Substitutions in a nanobody against an SCP2 domain-containing protein

The target is an SCP2 domain-containing protein from Alphaproteobacteria.

Target sequence: MTLQELADRITTNLQNKDVAEGLIDLHLTDMGHVHVDLTKKTAKAADAGLQGPNSYVEISSDNLKKIRDGQLHPAMALMTRKIKVRGDLELVGQVAKLMKS

Starting nanobody, numbered sequentially rather than by an antibody scheme: QVQLQESGGGLVQAGGSLRLSCAASRSISNLVMMNWYRQPPGMQRELVATILNSGETIYADSVKGRFTISRDRARNTVYLQMNSLKPEDTGVYYCNAFVASKARGEYVEYWGQGTQVTVSS

All structures and outcomes here are computed predictions, and none has been tested by experiment.

The first mutant makes two substitutions in the binder's CDR3 loop, Gly105Pro and Glu106Gln. In the starting design, Gly105 forms a backbone-to-backbone hydrogen bond with target Gly87, and Glu106 forms a salt bridge with target Arg86. The mutant comes out far behind in the prediction and has no reliable placement on the target. Proline restricts the backbone and lacks an amide hydrogen, while glutamine removes the negative charge, so either could be responsible.

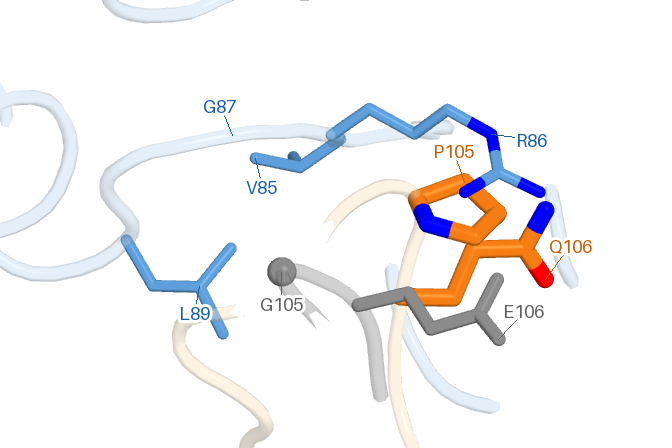
Gly105Pro and Glu106Gln laid onto the earlier design's pose, with old side chains gray, new ones orange, and target Val85, Arg86, Gly87 and Leu89 blue. Here and below, any dashes link polar atoms that lie close in one sampled model; only those that persist from model to model count as bonds in the text.

Leu52Asn changes a CDR2 leucine that rests against target His73. It falls far behind the starting design, which remains the best design so far. No trustworthy complex emerges. Asparagine is similar to leucine in size but polar, which suggests that this spot prefers a nonpolar surface.

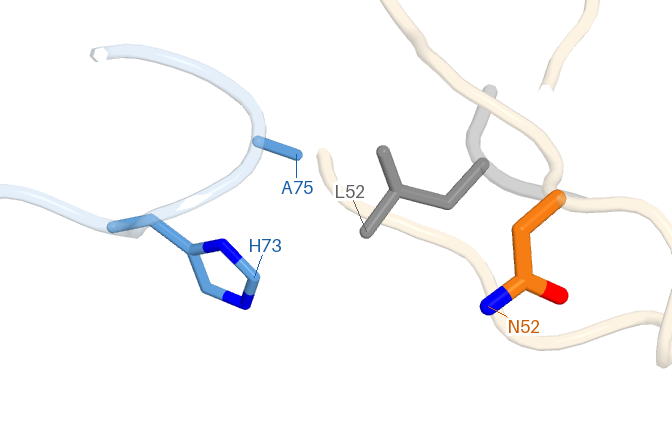
Leu52Asn beside target His73 and Ala75.

Ser101Tyr puts a large aromatic ring in CDR3, where the serine only grazes target Leu89. The prediction places it far behind and cannot settle how it would sit on the target. The loop may have no room for the ring.

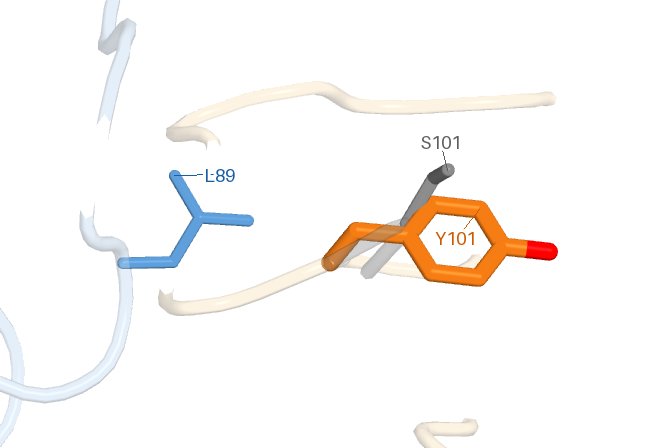
Ser101Tyr laid onto the earlier design's pose, with target Leu89.

Ser101Thr adds just a methyl group to the same serine near target Leu89. This mutant also comes out far behind, again without a dependable placement. The serine's faint contact explains neither result. It may instead help shape CDR3, in a space that admits neither a ring nor a branched side chain.

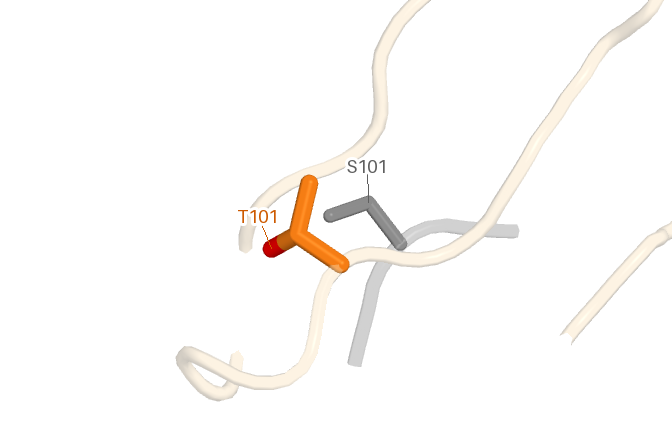
Ser101Thr, with no target residue near enough to be drawn.

The next mutant pairs Asn35His in CDR1 with Thr50Ser in CDR2. Asn35 lies against target Met79, and Thr50 brushes target Met76. The pair comes out behind. His35 still meets Met79, Ser50 has no consistent contact, and the salt bridge from binder Glu106 to target Arg86 is lost. The larger histidine might shift the binder enough to disturb that bridge, but the two substitutions cannot be separated here.

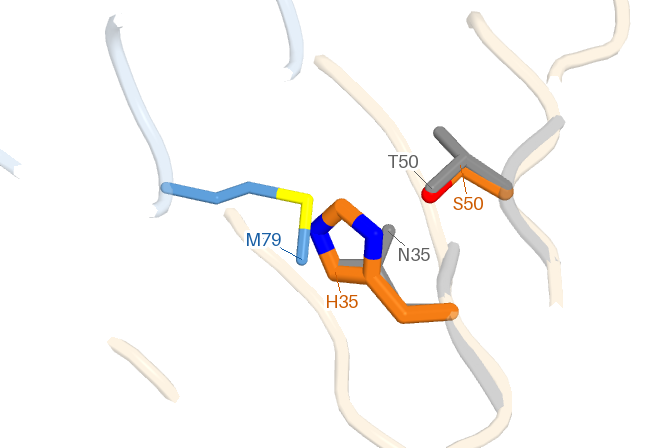
Asn35His and Thr50Ser with target Met79, the old binder laid onto the new pose.

Ile58Thr alters a CDR2 residue that sits against target Met76. It lands far behind in the prediction, with no convincing bound arrangement. Threonine keeps isoleucine's branching but is shorter and carries a hydroxyl, probably making it a poorer partner for the greasy methionine side chain.

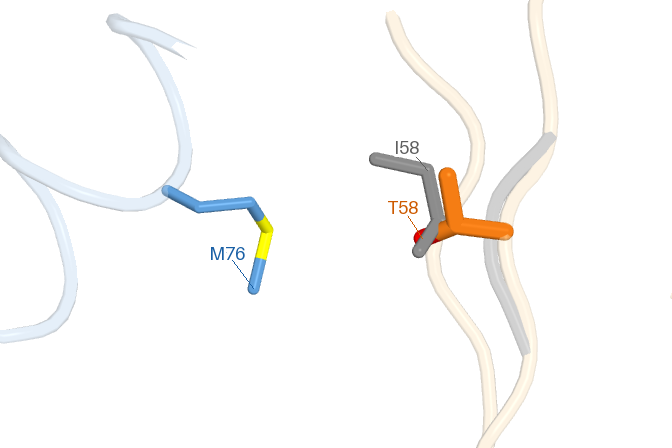
Ile58Thr laid onto the earlier design's pose, with target Met76.

Arg104Gly and Tyr107Lys come together in CDR3. Arg104 makes only glancing contact with target Arg86, whereas Tyr107 nestles among target Leu78, Val85 and Leu89. The mutant finishes far behind, and its position on the target is uncertain. Putting a charged lysine against those hydrophobic residues is a plausible cause, although the glycine could also loosen the loop.

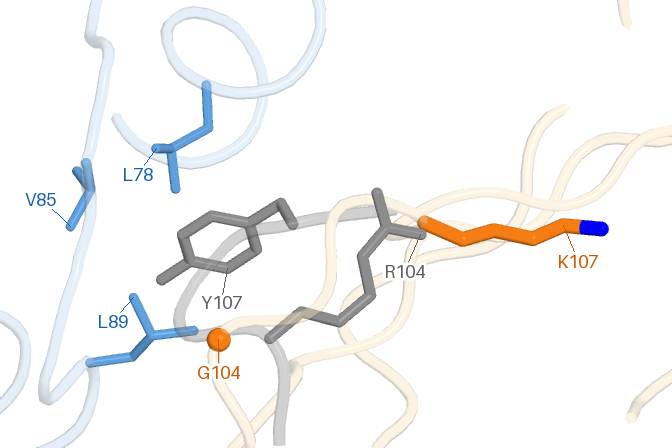
Tyr107Lys and Arg104Gly laid onto the earlier design's pose, with target Leu78, Val85 and Leu89.

Ala100Met lengthens a CDR3 side chain that just reaches target Leu89. It comes out behind the best design so far. There is no reliable complex to inspect, but the methionine may crowd the loop or the target. A nearby hydrophobic residue does not necessarily mean there is space to fill.

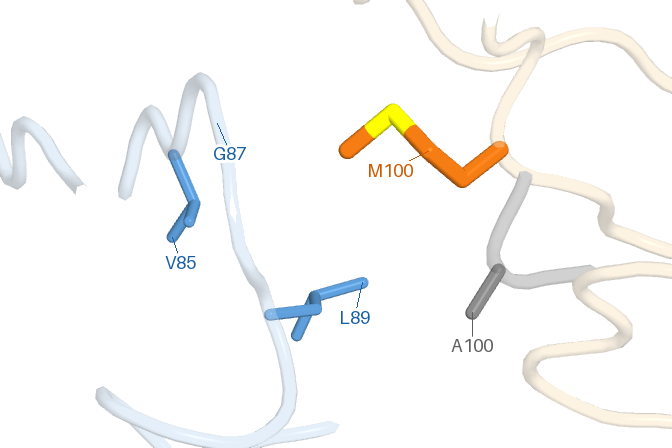
Ala100Met with target Val85, Gly87 and Leu89.

Lys102Arg keeps the positive charge on a CDR3 residue in light contact with target Glu90. The prediction puts it behind. Arg102 finds no lasting partner, binder Leu52 loses its contact with target His73, and binder Tyr107 loses target Val85. These distant losses suggest that the broader arginine tip changes how the binder sits, so charge alone seems insufficient here.

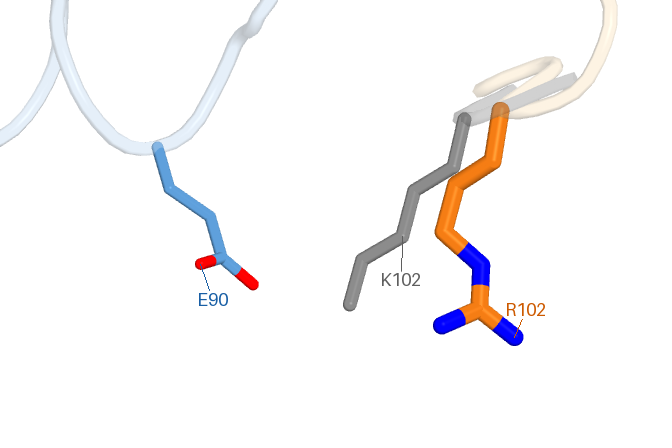
Lys102Arg with target Glu90.

Glu106Phe replaces the CDR3 glutamate that pairs with target Arg86. This mutant ends up far behind, with no credible placement. Because the substitution stands alone, it shows that position 106 matters in the prediction. The likely costs are the lost salt bridge and the difficulty of fitting a rigid ring.

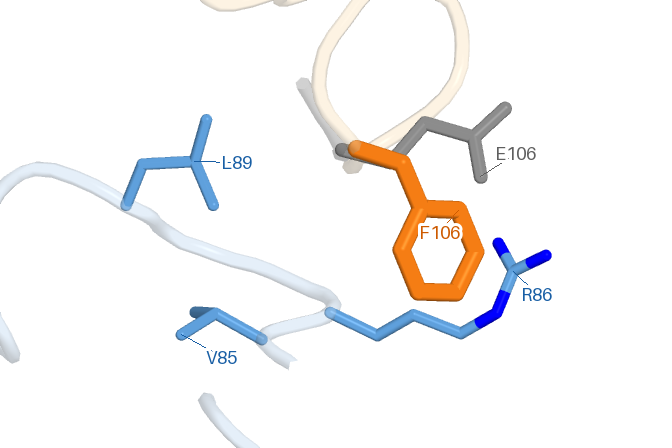
Glu106Phe laid onto the earlier design's pose, with target Val85, Arg86 and Leu89.

Gly105Arg gives a long side chain to the CDR3 glycine whose backbone bonds to target Gly87. It comes out ahead in the prediction and becomes the best design so far, so the following mutants carry Arg105. The backbone bond survives, while the arginine also lies against Gly87 and hydrogen-bonds to the backbone of target Asn54. Elsewhere, binder Glu56 gains a hydrogen bond to target His73. The benefit probably comes from adding contacts while preserving the existing backbone pairing.

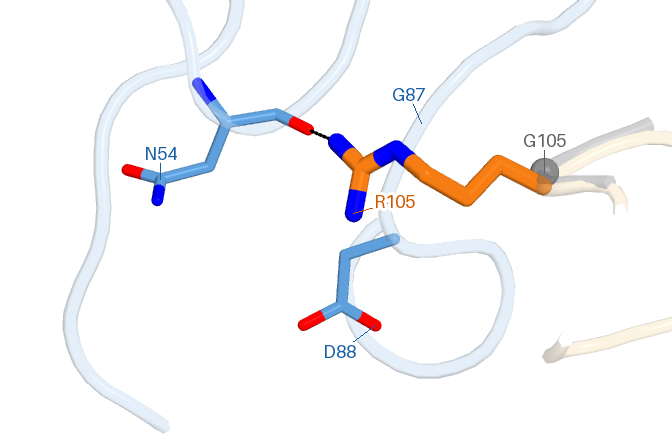
Gly105Arg with target Asn54, Gly87 and Asp88.

On this background, Glu106Phe is combined with Tyr107Phe. The glutamate bridges to target Arg86, and the tyrosine contacts target Leu78, Val85 and Leu89. The mutant trails far behind and yields no dependable complex. Glu106Phe was very costly alone and could account for this, so little can be concluded about removing the tyrosine's hydroxyl.

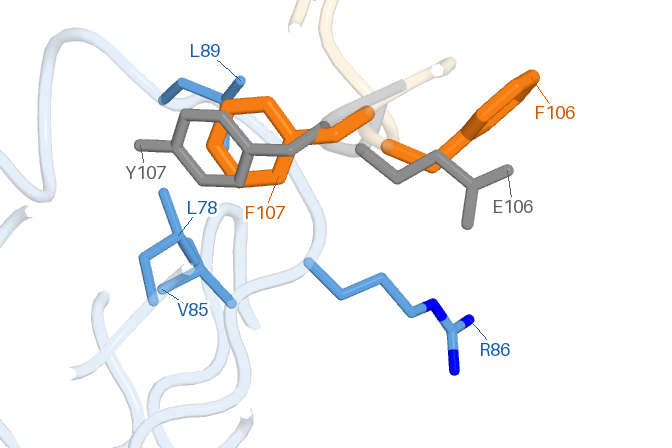
Tyr107Phe and Glu106Phe with target Leu78, Val85, Arg86 and Leu89.

Ala100Pro returns to the CDR3 alanine at the edge of target Leu89. It comes out far behind. Proline keeps that faint contact, and binder Leu52 gains one with target Ala75, but binder Thr50 loses its packing against target Met76 and the Glu106 salt bridge to target Arg86 disappears. Proline's constrained backbone probably reshapes the loop. With the methionine result, this suggests that alanine suits the position in both size and backbone geometry.

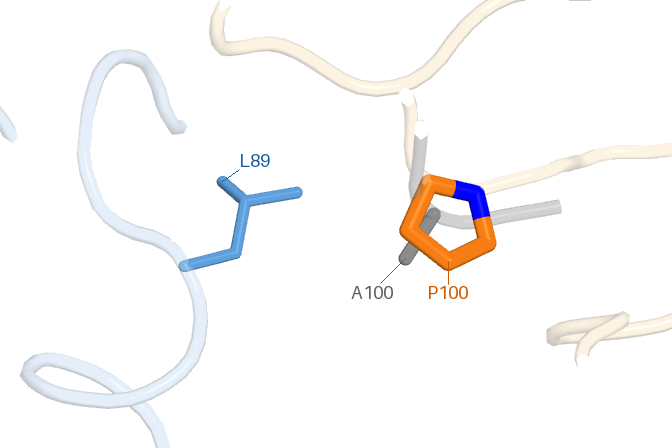
Ala100Pro beside target Leu89.

Phe98Tyr adds a hydroxyl to the CDR3 ring that presses against target Leu78 and Met79. The prediction leaves it far behind. Tyr98 keeps Leu78 but loses Met79, and a new contact between binder Leu47 and target Met76 does not compensate. Burying a hydroxyl without a hydrogen-bond partner is costly, which may be why this hydrophobic patch favors phenylalanine.

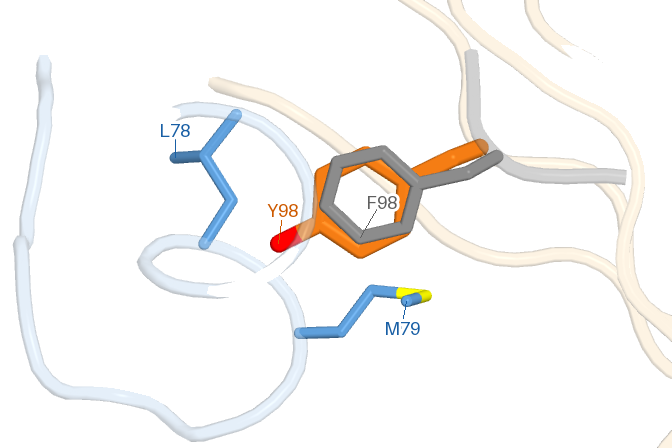
Phe98Tyr with target Leu78 and Met79.

Lys102Phe removes a CDR3 lysine that, in the best design so far, forms a salt bridge with target Glu90. The mutant falls behind. Its ring does lie against target Leu89 and Glu90, but binder Arg105 loses its hydrogen bonds to target Asn54 and Gly87, and binder Leu47 loses target Met79. The new packing apparently fails to repay the polar interactions given up.

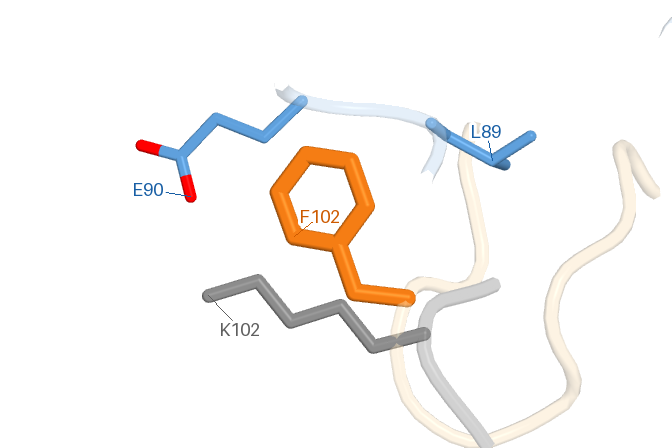
Lys102Phe with target Leu89 and Glu90.

Thr50Ser in CDR2 is next paired with Glu109Asp in CDR3. Thr50 now rests against target Met76, while Glu109 has no regular partner on the target. This mutant comes out ahead, and both substitutions join Arg105 in the best design so far. Ser50 only skims Met76, but Asp109 forms a salt bridge with target Arg81, and binder Tyr107 gains a backbone hydrogen bond to the same arginine. The shorter acid may hold its charge in a better place. The contacts thus point toward Glu109Asp, although neither substitution is tested alone.

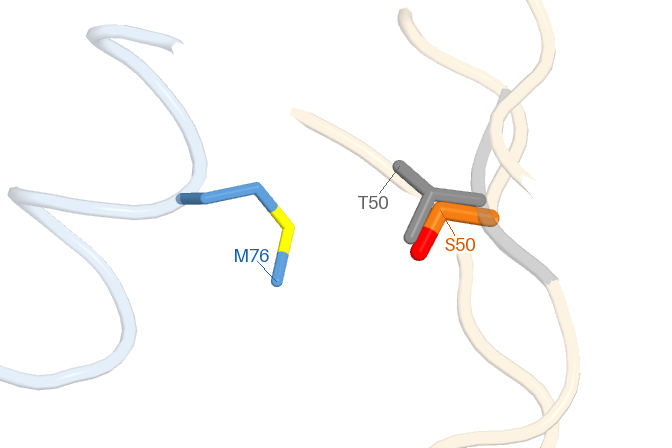
Thr50Ser beside target Met76.

Glu106Ile puts a branched hydrophobic residue in place of the CDR3 glutamate paired with target Arg86. It comes out behind in the prediction. Isoleucine still leans on Arg86 but cannot form a salt bridge, and the backbone bond from binder Tyr107 to target Arg81 is lost. Every mutant that removes this glutamate has fallen behind, which suggests that Arg86 is best met by a negative charge.

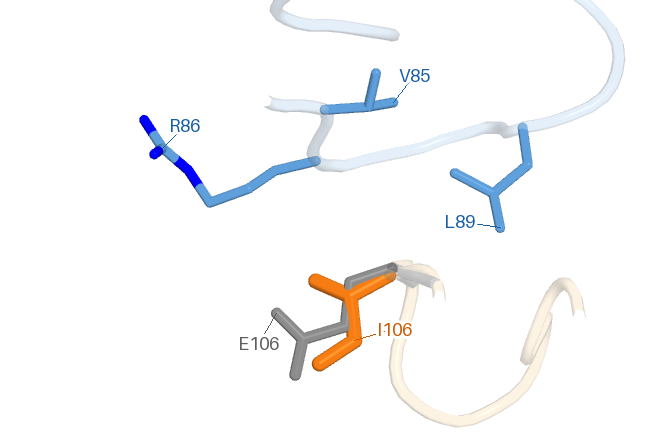
Glu106Ile with target Val85, Arg86 and Leu89.

Another mutant combines Leu52Asn in CDR2 with Arg105Gln in CDR3. Leu52 at this stage lightly contacts target His73 and Ala75, while Arg105 bonds to the backbones of target Asn54 and Gly87. The pair lands far behind. Asn52 has no stable contact, and Gln105 keeps the Gly87 interactions but loses Asn54. Binder Leu47 also parts from target Met79, and binder Tyr107 from target Arg81. Leu52Asn was very costly alone and may explain much of this, though the shorter glutamine could contribute.

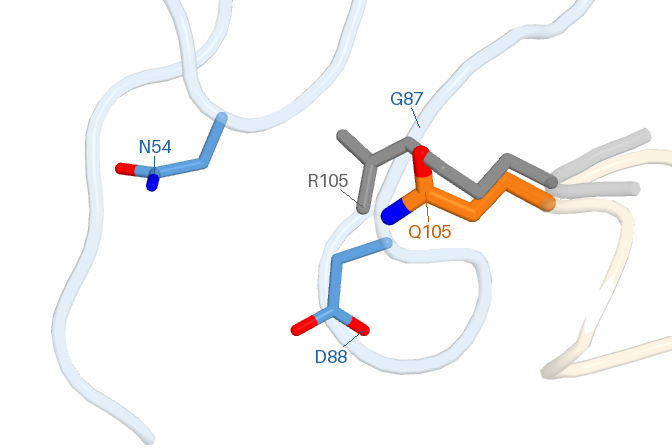
Arg105Gln with target Asn54, Gly87 and Asp88.

Met33Gly removes a CDR1 side chain that lies against target Ala75 and Met79. The mutant comes out ahead in the prediction and becomes the best design so far. Gly33 hardly reaches Met79, and binder Leu47 loses its contact there, but binder Val32 now meets Met79 and binder Phe98 gains target Arg81. Removing the methionine may let neighboring residues settle closer, or glycine may allow a more suitable backbone shape. A side chain that touches the target is not necessarily helping.

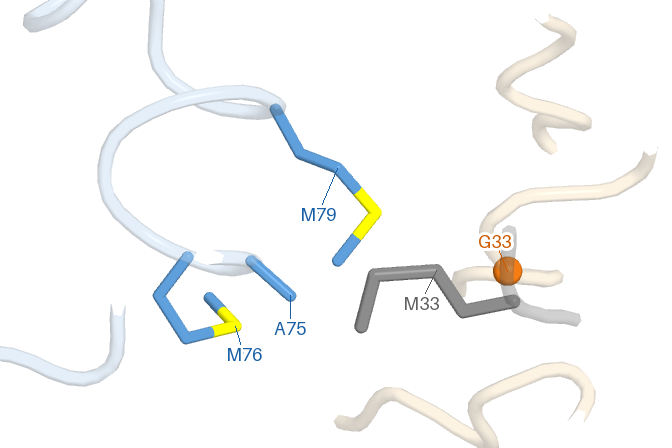
Met33Gly with target Ala75, Met76 and Met79.

This last mutant is the best design overall. It carries Met33Gly, Thr50Ser, Gly105Arg and Glu109Asp, comes out far ahead of the starting design, and has a confidently predicted interface.

Final sequence: QVQLQESGGGLVQAGGSLRLSCAASRSISNLVGMNWYRQPPGMQRELVASILNSGETIYADSVKGRFTISRDRARNTVYLQMNSLKPEDTGVYYCNAFVASKARREYVDYWGQGTQVTVSS

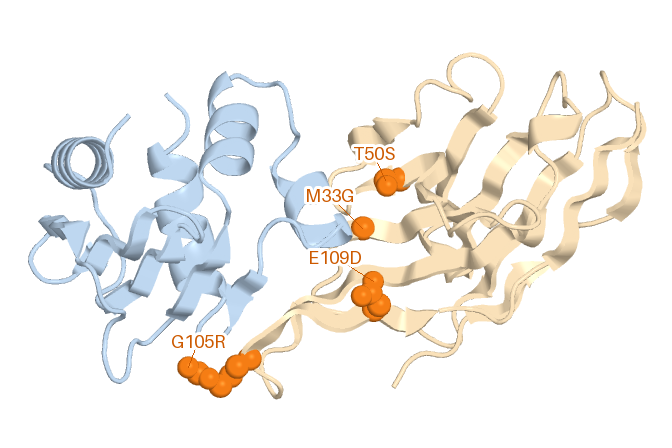
The final complex, with the target pale blue, the binder pale orange and the side chains that differ from the start as orange spheres.

The predictions favor a binder that covers the target's hydrophobic helical surface with closely fitting, mostly nonpolar side chains. Binder Phe98 meets target Leu78, Met79 and Arg81, and the ring of binder Tyr107 spans target Leu78, Val85 and Leu89. Binder Val32 and Asn35 also meet Met79, with glycine favored over methionine at position 33. Binder Leu47 and Ile58 cover target Met76, and binder Leu52 covers target Ala75.

Around this patch, the predictions favor matched polar partners: glutamate at binder position 106 for target Arg86, aspartate at 109 for target Arg81, and glutamate at 56 for target His73. At binder position 105, arginine keeps the backbone pairing with target Gly87 while reaching target Asn54.

The predictions disfavor polar replacements at binder positions 52 and 58, a hydroxyl on the ring at 98, and loss of the charge at 106. Proline at 105 and lysine at 107 are suspect, though each appears only alongside another substitution. Binder Ala100, Ser101 and Lys102 are best kept as they are, since even conservative substitutions in this stretch come out behind, probably because it helps position the rest of CDR3 on the target.